The starting design is an 87-residue minibinder modelled against lipoate--protein ligase from Thermoprotei, possibly a single domain of that enzyme. Its N-terminal loop runs along a strand and loop of the target, while its helices cover the neighbouring surface. Every structure and outcome described here is computed, and none is measured.

Target sequence: MNNSIKKSITHRVPGGKTLKIDAEFKDDVIVDIVISGDFFAYPEEGIEMLENDLKGKTINEAIRIIDDYRDKIELLGISLDNIKNLLIEIFRGES

Starting design: NKGLKMRPFDWELEAKAEGAEEGAKWLLSLIFEAYEKYKDDEKVLESIREVVRELFYYFEDYREEILELLEEIGDEEFYNFVMEALQ

This is the structural model for those sequences.
């Protein structure tokens, strides 16, 4: 039996910004993650690269990886801090 | 040659949601920001054209409001870019 937990959180402002994180956790480790919403990423692989780098990481490792992405990708519509804060929120909701 | 990508997003749901008119305007403003930033990159411009087409397709009920904002932006090159993407 799979001991992982799937969680989803959407941060939506009426009339605008939507950021959604779908994450699967096993203990404090990210097994899988999808980051979606109405924003642009440059280069086009940027968020997929981030998603792949977050797989297999603890939440604390993930926070540092997201911070390192400030030099690797550009986002329009939302920020890496928005992603980081939402990821922390979804993790804290695991009780 | 690098590209720009809009993340997966439920266009149909958002076009019917509360605040969809303001959402359409926000999306056009986001498109303009991307256009201004990357307008020298043809691969990026083609991605932006696709997003323009999705905006006008899914948010068709707000076409007049989108066009009003497009005129308020007042950028002739961007206006032509949008209209050409919709041809």
């Amino acid at each position: 039996m799979n001991n992982s937990i799937k969680k989803s959180i959407t941060h939506r402002v009426p009339g605008g910004k939507t950021l959604k994180i779908d994450a699967e956790f096993k203990d404090d480790v990210i097994v899988d993650i999808v980051i979606s919403g109405d924003f642009f990423a440059y280069p086009e692989e940027g968020i997929e690269m981030l998603e792949n780098d977050l797989k297999g990481k603890t939440i604390n490792e993930a926070i540092r990886i997201i911070d390192d992405y400030r030099d690797k990708i550009e986002l329009l519509g939302i920020s890496l801090d928005n992603i980081k804060n939402l990821l922390i929120e979804i993790f804290r909701g695991e009780s | 040659n690098k590209g720009l990508k809009m993340r997966p997003f439920d266009w149909e749901l958002e076009a019917k949601a509360e605040g969809a008119e303001e959402g359409a305007k926000w999306l056009l403003s986001l498109i303009f920001e991307a256009y201004e930033k990357y307008k020298d990159d043809e691969k990026v411009l083609e991605s932006i054209r696709e997003v323009v087409r999705e905006l006008f397709y899914y948010f068709e009920d707000y076409r007049e409001e989108i066009l009003e904002l497009l005129e308020e932006i007042g950028d002739e090159e961007f206006y032509n870019f949008v209209m050409e993407a919709l041809q």

Binder Gly3, Lys5, Arg7 and Pro8 make backbone hydrogen bonds to target Glu44, Ala41, Phe39 and Gly37, respectively. Binder Leu4, Met6, Leu30, Ala34 and Val51 surround target Phe40, and binder Leu4, Tyr38 and Val44 lie against target Tyr42. Salt bridges join binder Lys5, Arg7, Glu14, Lys37 and Lys43 to target Glu48, Glu51, Arg12, Glu74 and Glu44, in that order. Each trial makes substitutions in the running best, which at first is this design.

Assuming the binder acquires leucine 4 to tyrosine, the complex is predicted to be much less stable. The leucine sits in the N-terminal loop against target Phe40 and Tyr42, whereas the tyrosine variant has no reliable placement on the target. A large ring may not fit here, and the starting design stays.

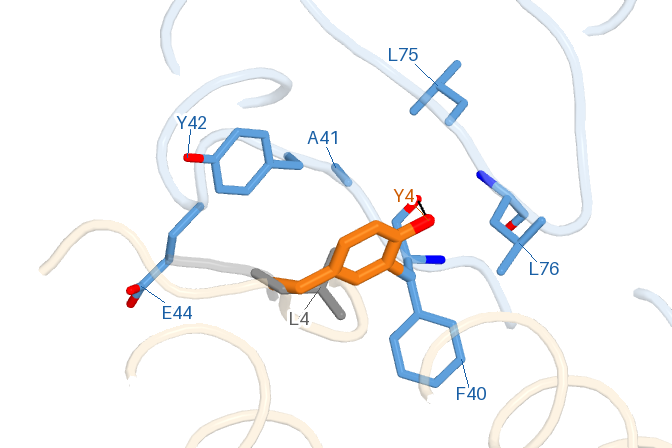
Leucine 4 to tyrosine near target Phe40 and Tyr42, with the old side chain in gray, the new one in orange and target residues in blue. The close-ups each come from a single predicted structure, whose polar contacts are dashed; the discussion ignores those that don't recur across predictions.

The predicted outcome of glycine 23 to aspartate is a more stable complex. The glycine, in the second helix, only grazes target Gly15 and Gly16, while the aspartate forms a salt bridge with target Arg12. That charge pair probably explains the gain, though the loop also adjusts: the backbone bond to target Gly37 passes from binder Pro8 to Arg7. This variant becomes the running best.

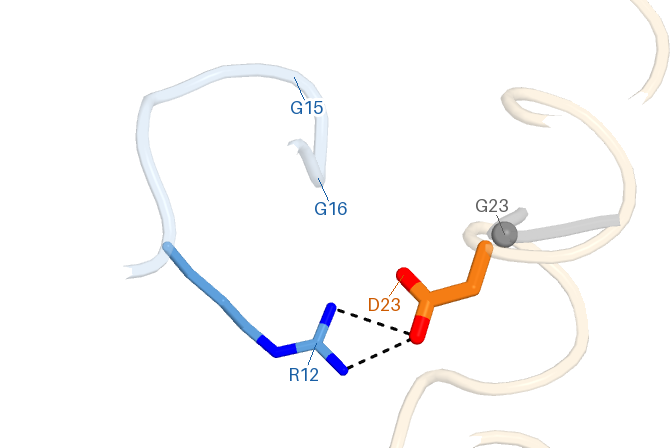
Glycine 23 to aspartate, with target Arg12, Gly15 and Gly16.

If leucine 30 to asparagine goes ahead, the running best is expected to remain by far the better binder. From the second helix, the leucine covers target Phe40, Leu76 and Gly77. With asparagine, the binder finds no dependable position, plausibly because a polar amide is costly to bury against such a greasy surface.

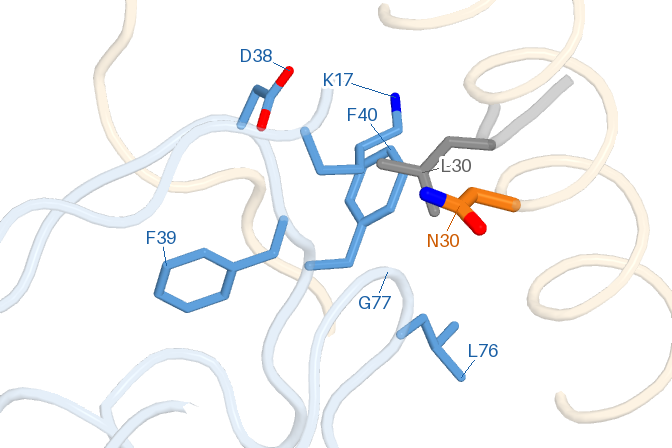
Leucine 30 to asparagine, with target Phe40, Leu76 and Gly77.

With leucine 4 to isoleucine, the complex is predicted to be about as stable as before. Isoleucine rests on the same target residues, Phe40 and Tyr42, although binder Met6 loses touch with target Asp38 and binder Lys43 loses its salt bridge. The site seems to accept another aliphatic side chain of equal size, but with no clear gain the leucine stays.

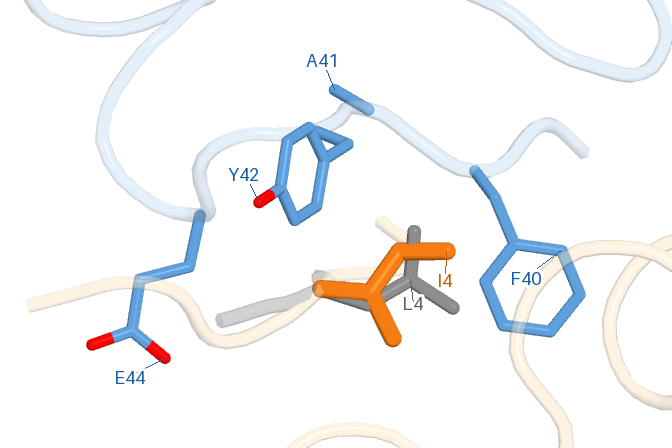
Leucine 4 to isoleucine, with target Phe40 and Tyr42.

Valine 51 to tyrosine is predicted to destabilize the complex. Both side chains reach target Phe40 from the third helix, but in the variant binder Met6 parts from target Asp38 and binder Leu30 from target Gly77. The bulkier ring may nudge its neighbours out of place, and valine is kept.

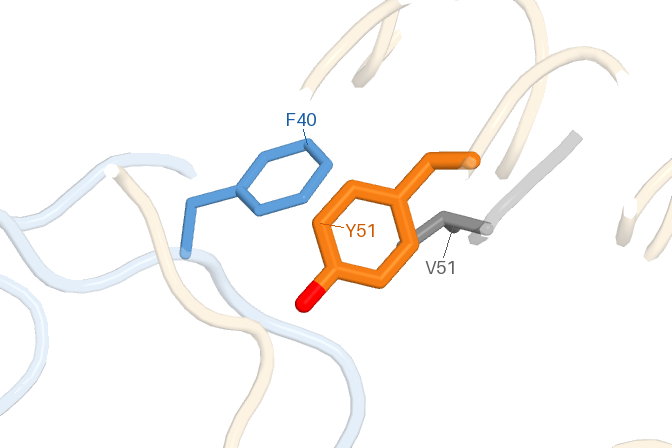
Valine 51 to tyrosine, with target Phe40.

Should glycine 3 to isoleucine go ahead, the running best is expected to stay the better binder. The loop keeps its backbone bond to target Glu44, and the new side chain also leans on that residue. However, binder Lys43 loses its salt bridge to the same glutamate, and binder Trp26 and Leu30 lose some packing. A side chain here may crowd the site or restrict a backbone shape that glycine allows.

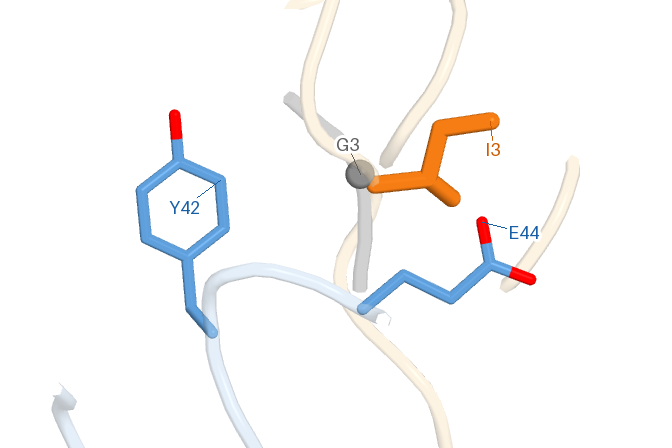
Glycine 3 to isoleucine, with target Tyr42 and Glu44.

Assuming the binder takes on both glutamate 14 to aspartate and alanine 34 to glycine, the modelled complex is far less stable. In the running best, Glu14 of the first helix lies near the like-charged target Asp38, and aspartate preserves that repulsion. Glycine removes the methyl group that touches target Phe40 and may loosen the second helix, where binder Ile31 also leaves Phe40. The trial cannot divide the loss between the substitutions, and neither is kept.

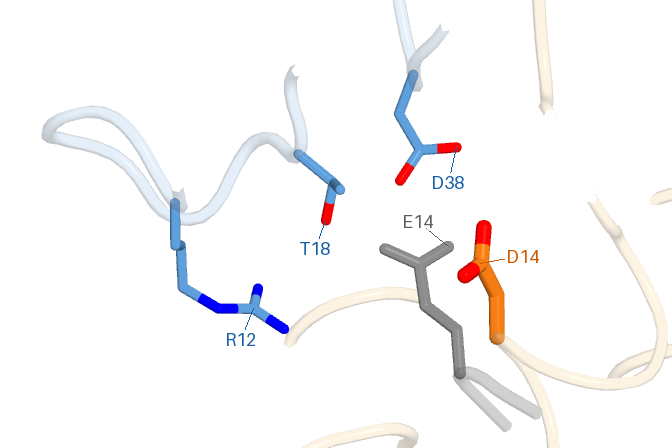
Glutamate 14 to aspartate, with target Arg12, Thr18 and Asp38.

The computed outcome of leucine 4 to tyrosine, now in the design carrying Asp23, is a strongly destabilized complex. This time the tyrosine can be placed, and it touches target Phe40 and Tyr42 as leucine does. Binder Met6 loses target Phe39 and binder Trp26 loses target Asp38, which suggests that making room for the ring disturbs packing farther along.

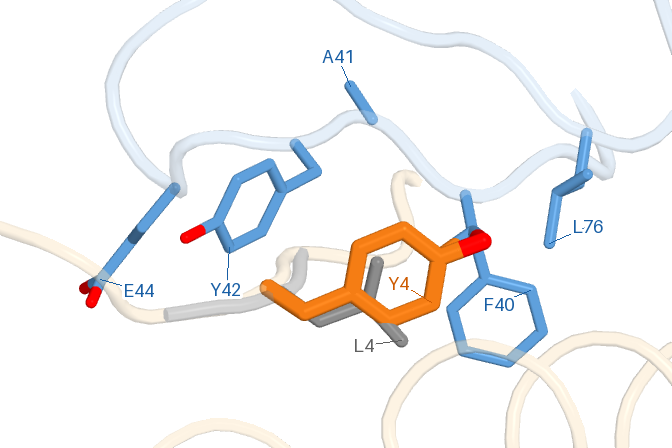
Leucine 4 to tyrosine in the Asp23 design, with target Phe40 and Tyr42.

If methionine 6 to tyrosine is made, the running best is predicted to keep its lead as a binder. Tyrosine retains this loop position's contacts with target Asp38, Phe39 and Phe40 and adds a hydrogen bond to Asp38. Meanwhile, binder Trp11 loses its own hydrogen bond to that aspartate and binder Leu27 loses its packing there. The ring appears to displace more than it supplies.

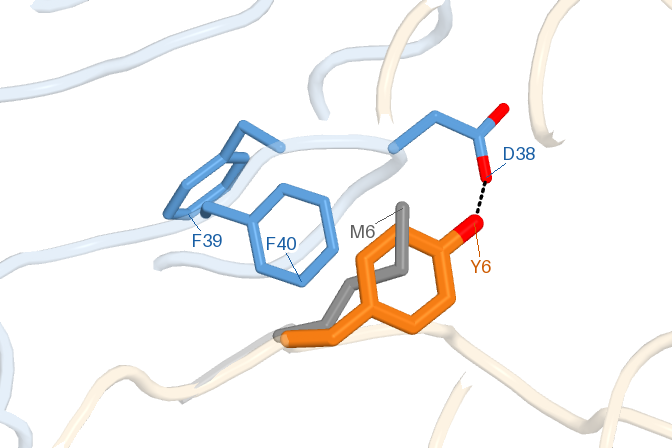
Methionine 6 to tyrosine, with target Asp38, Phe39 and Phe40.

Given arginine 7 to glutamate together with glutamate 14 to serine, the complex is expected to be much less stable. Glu7 keeps the loop's backbone bonds to target Gly37 and Phe39, but loses the arginine's salt bridge to target Glu51 and its hydrogen bond to the backbone of target Ile35. Ser14 removes the repulsion from target Asp38 and makes no lasting contact. Reversing a charge beside an acidic target helix is the likelier cause, though it is not tested alone, and both substitutions are dropped.

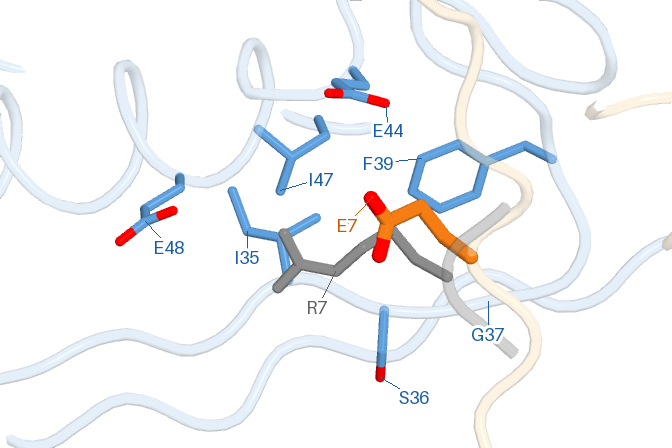
Arginine 7 to glutamate, with target Ile35, Gly37, Phe39 and Ile47.

Lysine 37 to tyrosine, combined with tyrosine 38 to asparagine, is predicted to destabilize the complex severely. In the second helix of the running best, Lys37 pairs with target Glu74, while Tyr38 hydrogen-bonds to it and lies against target Tyr42. The variant has no trustworthy pose. Giving up a positive charge and a long aromatic side chain may undo this edge of the interface, but their separate effects are unknown.

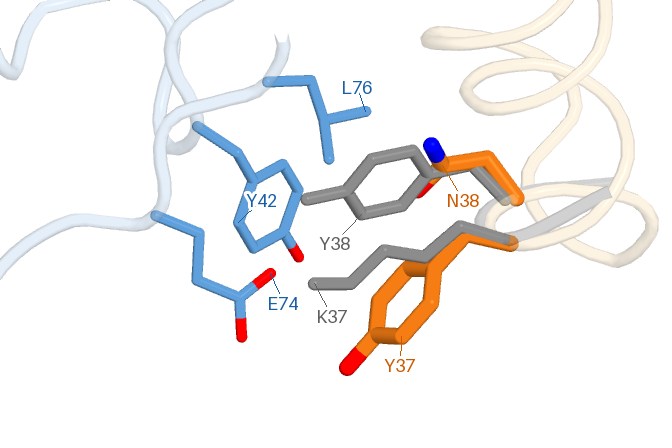
Lysine 37 to tyrosine and tyrosine 38 to asparagine, laid onto the earlier design's pose, with target Tyr42, Glu74 and Leu76.

If lysine 5 to proline goes ahead, the running best is expected to bind far better than the variant. Proline keeps a backbone bond to target Ala41 and touches target Phe40, but gives up the lysine's salt bridge to target Glu48 and its packing on target Glu44. Binder Gly3 also loses its backbone bond, and binder Leu4 leaves target Tyr42. Proline's rigid ring probably distorts the loop, adding to the cost of the lost charge.

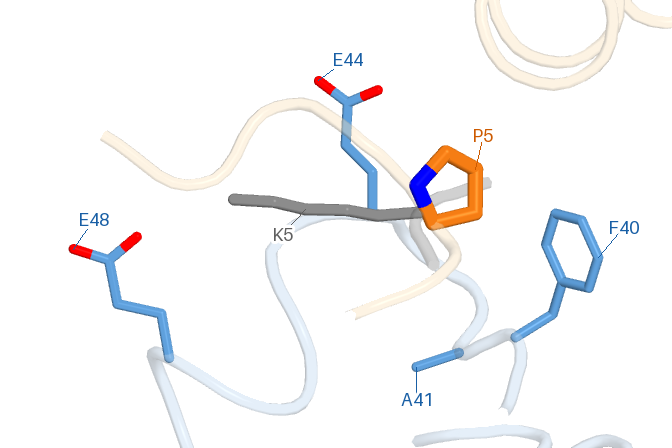
Lysine 5 to proline, with target Phe40, Ala41, Glu44 and Glu48.

Assuming the binder acquires glycine 3 to methionine and methionine 6 to leucine, the complex is predicted to be far less stable. Met3 loses the backbone bond to target Glu44 and merely brushes the nearby surface. Leu6 still touches target Asp38, Phe39 and Phe40, although binder Trp11 no longer hydrogen-bonds to Asp38. The earlier isoleucine result casts suspicion on position 3, but either substitution could contribute.

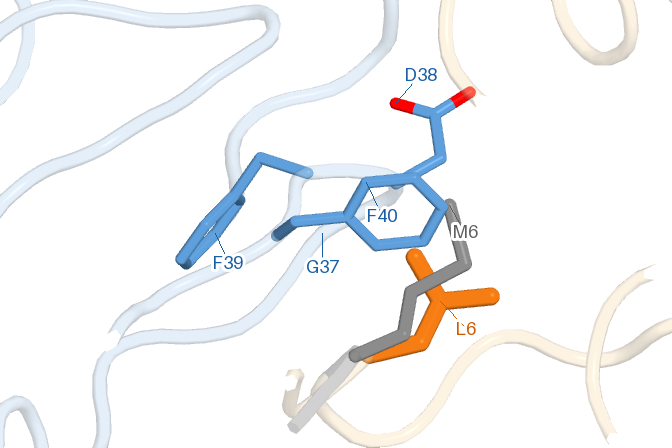
Methionine 6 to leucine, with target Asp38, Phe39 and Phe40.

The modelled outcome of isoleucine 48 to leucine is a stabilized complex. The isoleucine, in the third helix, has no consistent contact with the target, whereas leucine reaches target Phe40. Moving the branch farther from the backbone seems to extend the hydrophobic cover without adding bulk, and leucine also suits helices well. Binder Lys2 gains a backbone bond to target Glu44, and binder Tyr38 meets target Leu76. Leu48 joins Asp23 in the running best.

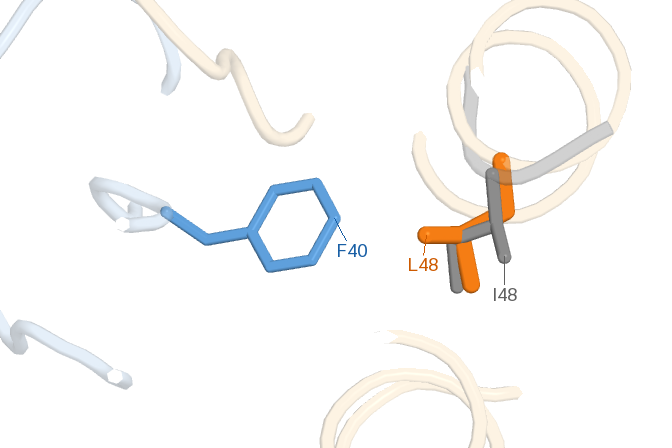
Isoleucine 48 to leucine, with target Phe40.

If leucine 30 to alanine and leucine 48 to arginine both go ahead, the running best is predicted to remain much the better binder. Both leucines contact target Phe40, and without them no convincing complex forms in the model. Alanine presumably leaves a gap while arginine brings a charge into a nonpolar cluster, though the trial separates neither effect.

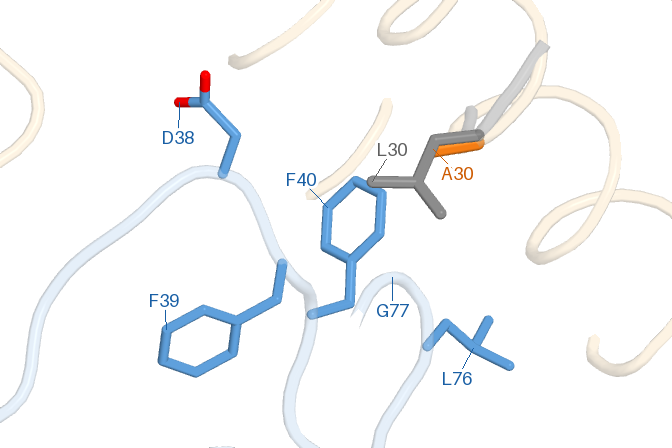
Leucine 30 to alanine, laid onto the earlier design's pose, with target Phe40, Leu76 and Gly77.

With glutamate 14 to lysine and valine 44 to alanine, the complex is expected to be more stable. Lys14 turns the repulsion from target Asp38 into a salt bridge and hydrogen-bonds to target Thr18, although it also lies against the like-charged target Arg12. Ala44, in the third helix, gives up the valine's contact with target Tyr42, and binder Phe9 gains packing on target Ser36 and Gly37. The charge reversal is an appealing explanation, but neither substitution is tested alone. Both pass into the running best.

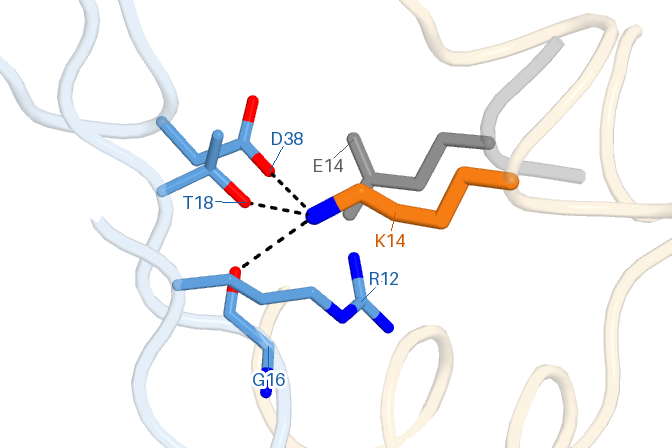
Glutamate 14 to lysine, with target Arg12, Thr18 and Asp38.

Methionine 6 to glutamine is predicted to destabilize the complex greatly. Of the methionine's target partners, Asp38, Phe39 and Phe40, glutamine keeps only Phe40, and binder Trp11 also stops packing on Asp38. The two side chains are similar in length, so the polar tip probably suits this site poorly.

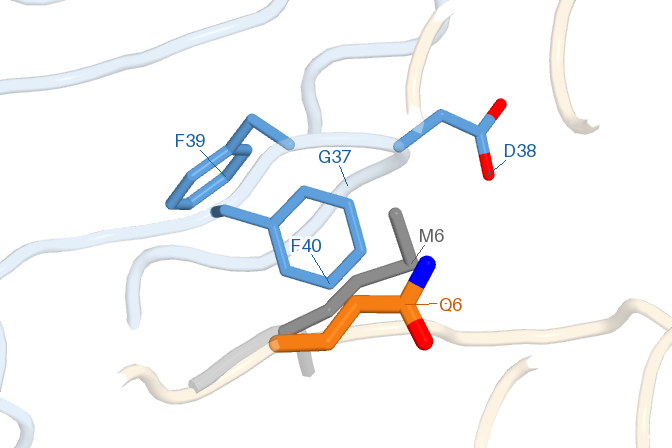
Methionine 6 to glutamine, with target Asp38, Phe39 and Phe40.

If leucine 4 to phenylalanine goes ahead, the running best is expected to be the better binder by a wide margin. Phenylalanine still touches target Phe40 and Tyr42, while binder Arg7 gains contacts and binder Met6 and Trp26 lose some. These shifts do not readily explain so large a loss. Taken with the tyrosine and isoleucine results, it points to the ring's size or shape, since phenylalanine has no hydroxyl to blame.

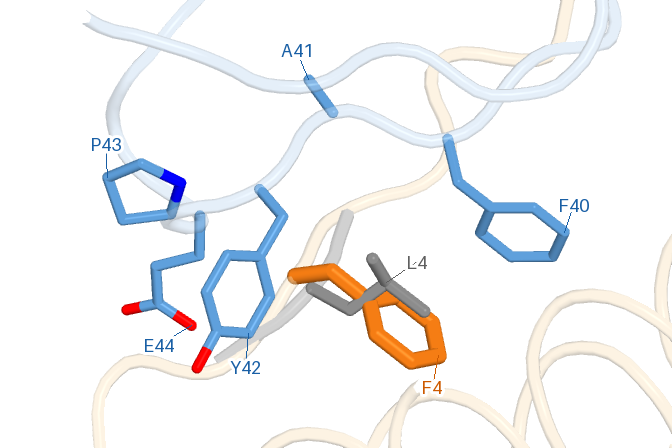
Leucine 4 to phenylalanine, with target Phe40 and Tyr42.

The best design overall carries glutamate 14 to lysine, glycine 23 to aspartate, valine 44 to alanine and isoleucine 48 to leucine. It is predicted to bind far better than the starting design, and its interface is modelled with confidence.

Best design: NKGLKMRPFDWELKAKAEGAEEDAKWLLSLIFEAYEKYKDDEKALESLREVVRELFYYFEDYREEILELLEEIGDEEFYNFVMEALQ

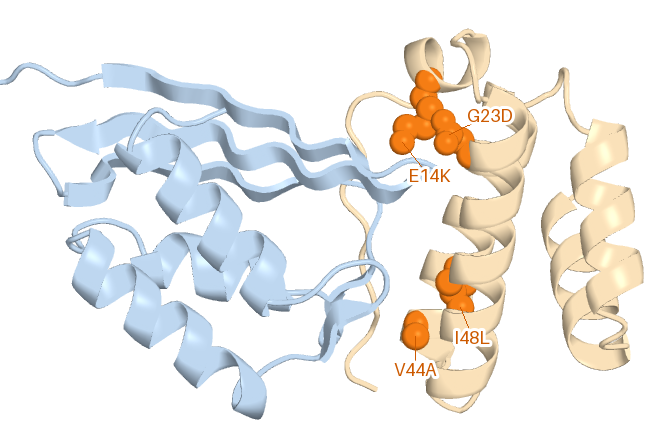
The whole final complex, with the target in pale blue, the binder in pale orange and the side chains that differ from the start as orange spheres.

For this target, the predictions favor a close-fitting nonpolar cover over Phe40, supplied by binder Leu4, Met6, Leu30, Ile31, Ala34, Leu48 and Val51. Position 4 suits leucine or isoleucine, position 6 does best with methionine, and leucine is preferred at 30 and 48. Aromatic rings at 4, 6 or 51 and polar amides at 6 or 30 are best avoided. The binder's N-terminal loop should keep its backbone bonds to the target, with glycine at 3 and no proline at 5.

Around that core, the predictions favor complementary charges. The clearest case is an acidic side chain at binder position 23, facing target Arg12. The best design also sets binder Lys5, Arg7, Lys14 and Lys37 against target Glu48, Glu51, Asp38 and Glu74, with binder Tyr38 sharing Glu74, although the evidence at 7, 14, 37 and 38 comes only from paired substitutions. An added contact is unlikely to help if it displaces the neighbours that already hold this surface.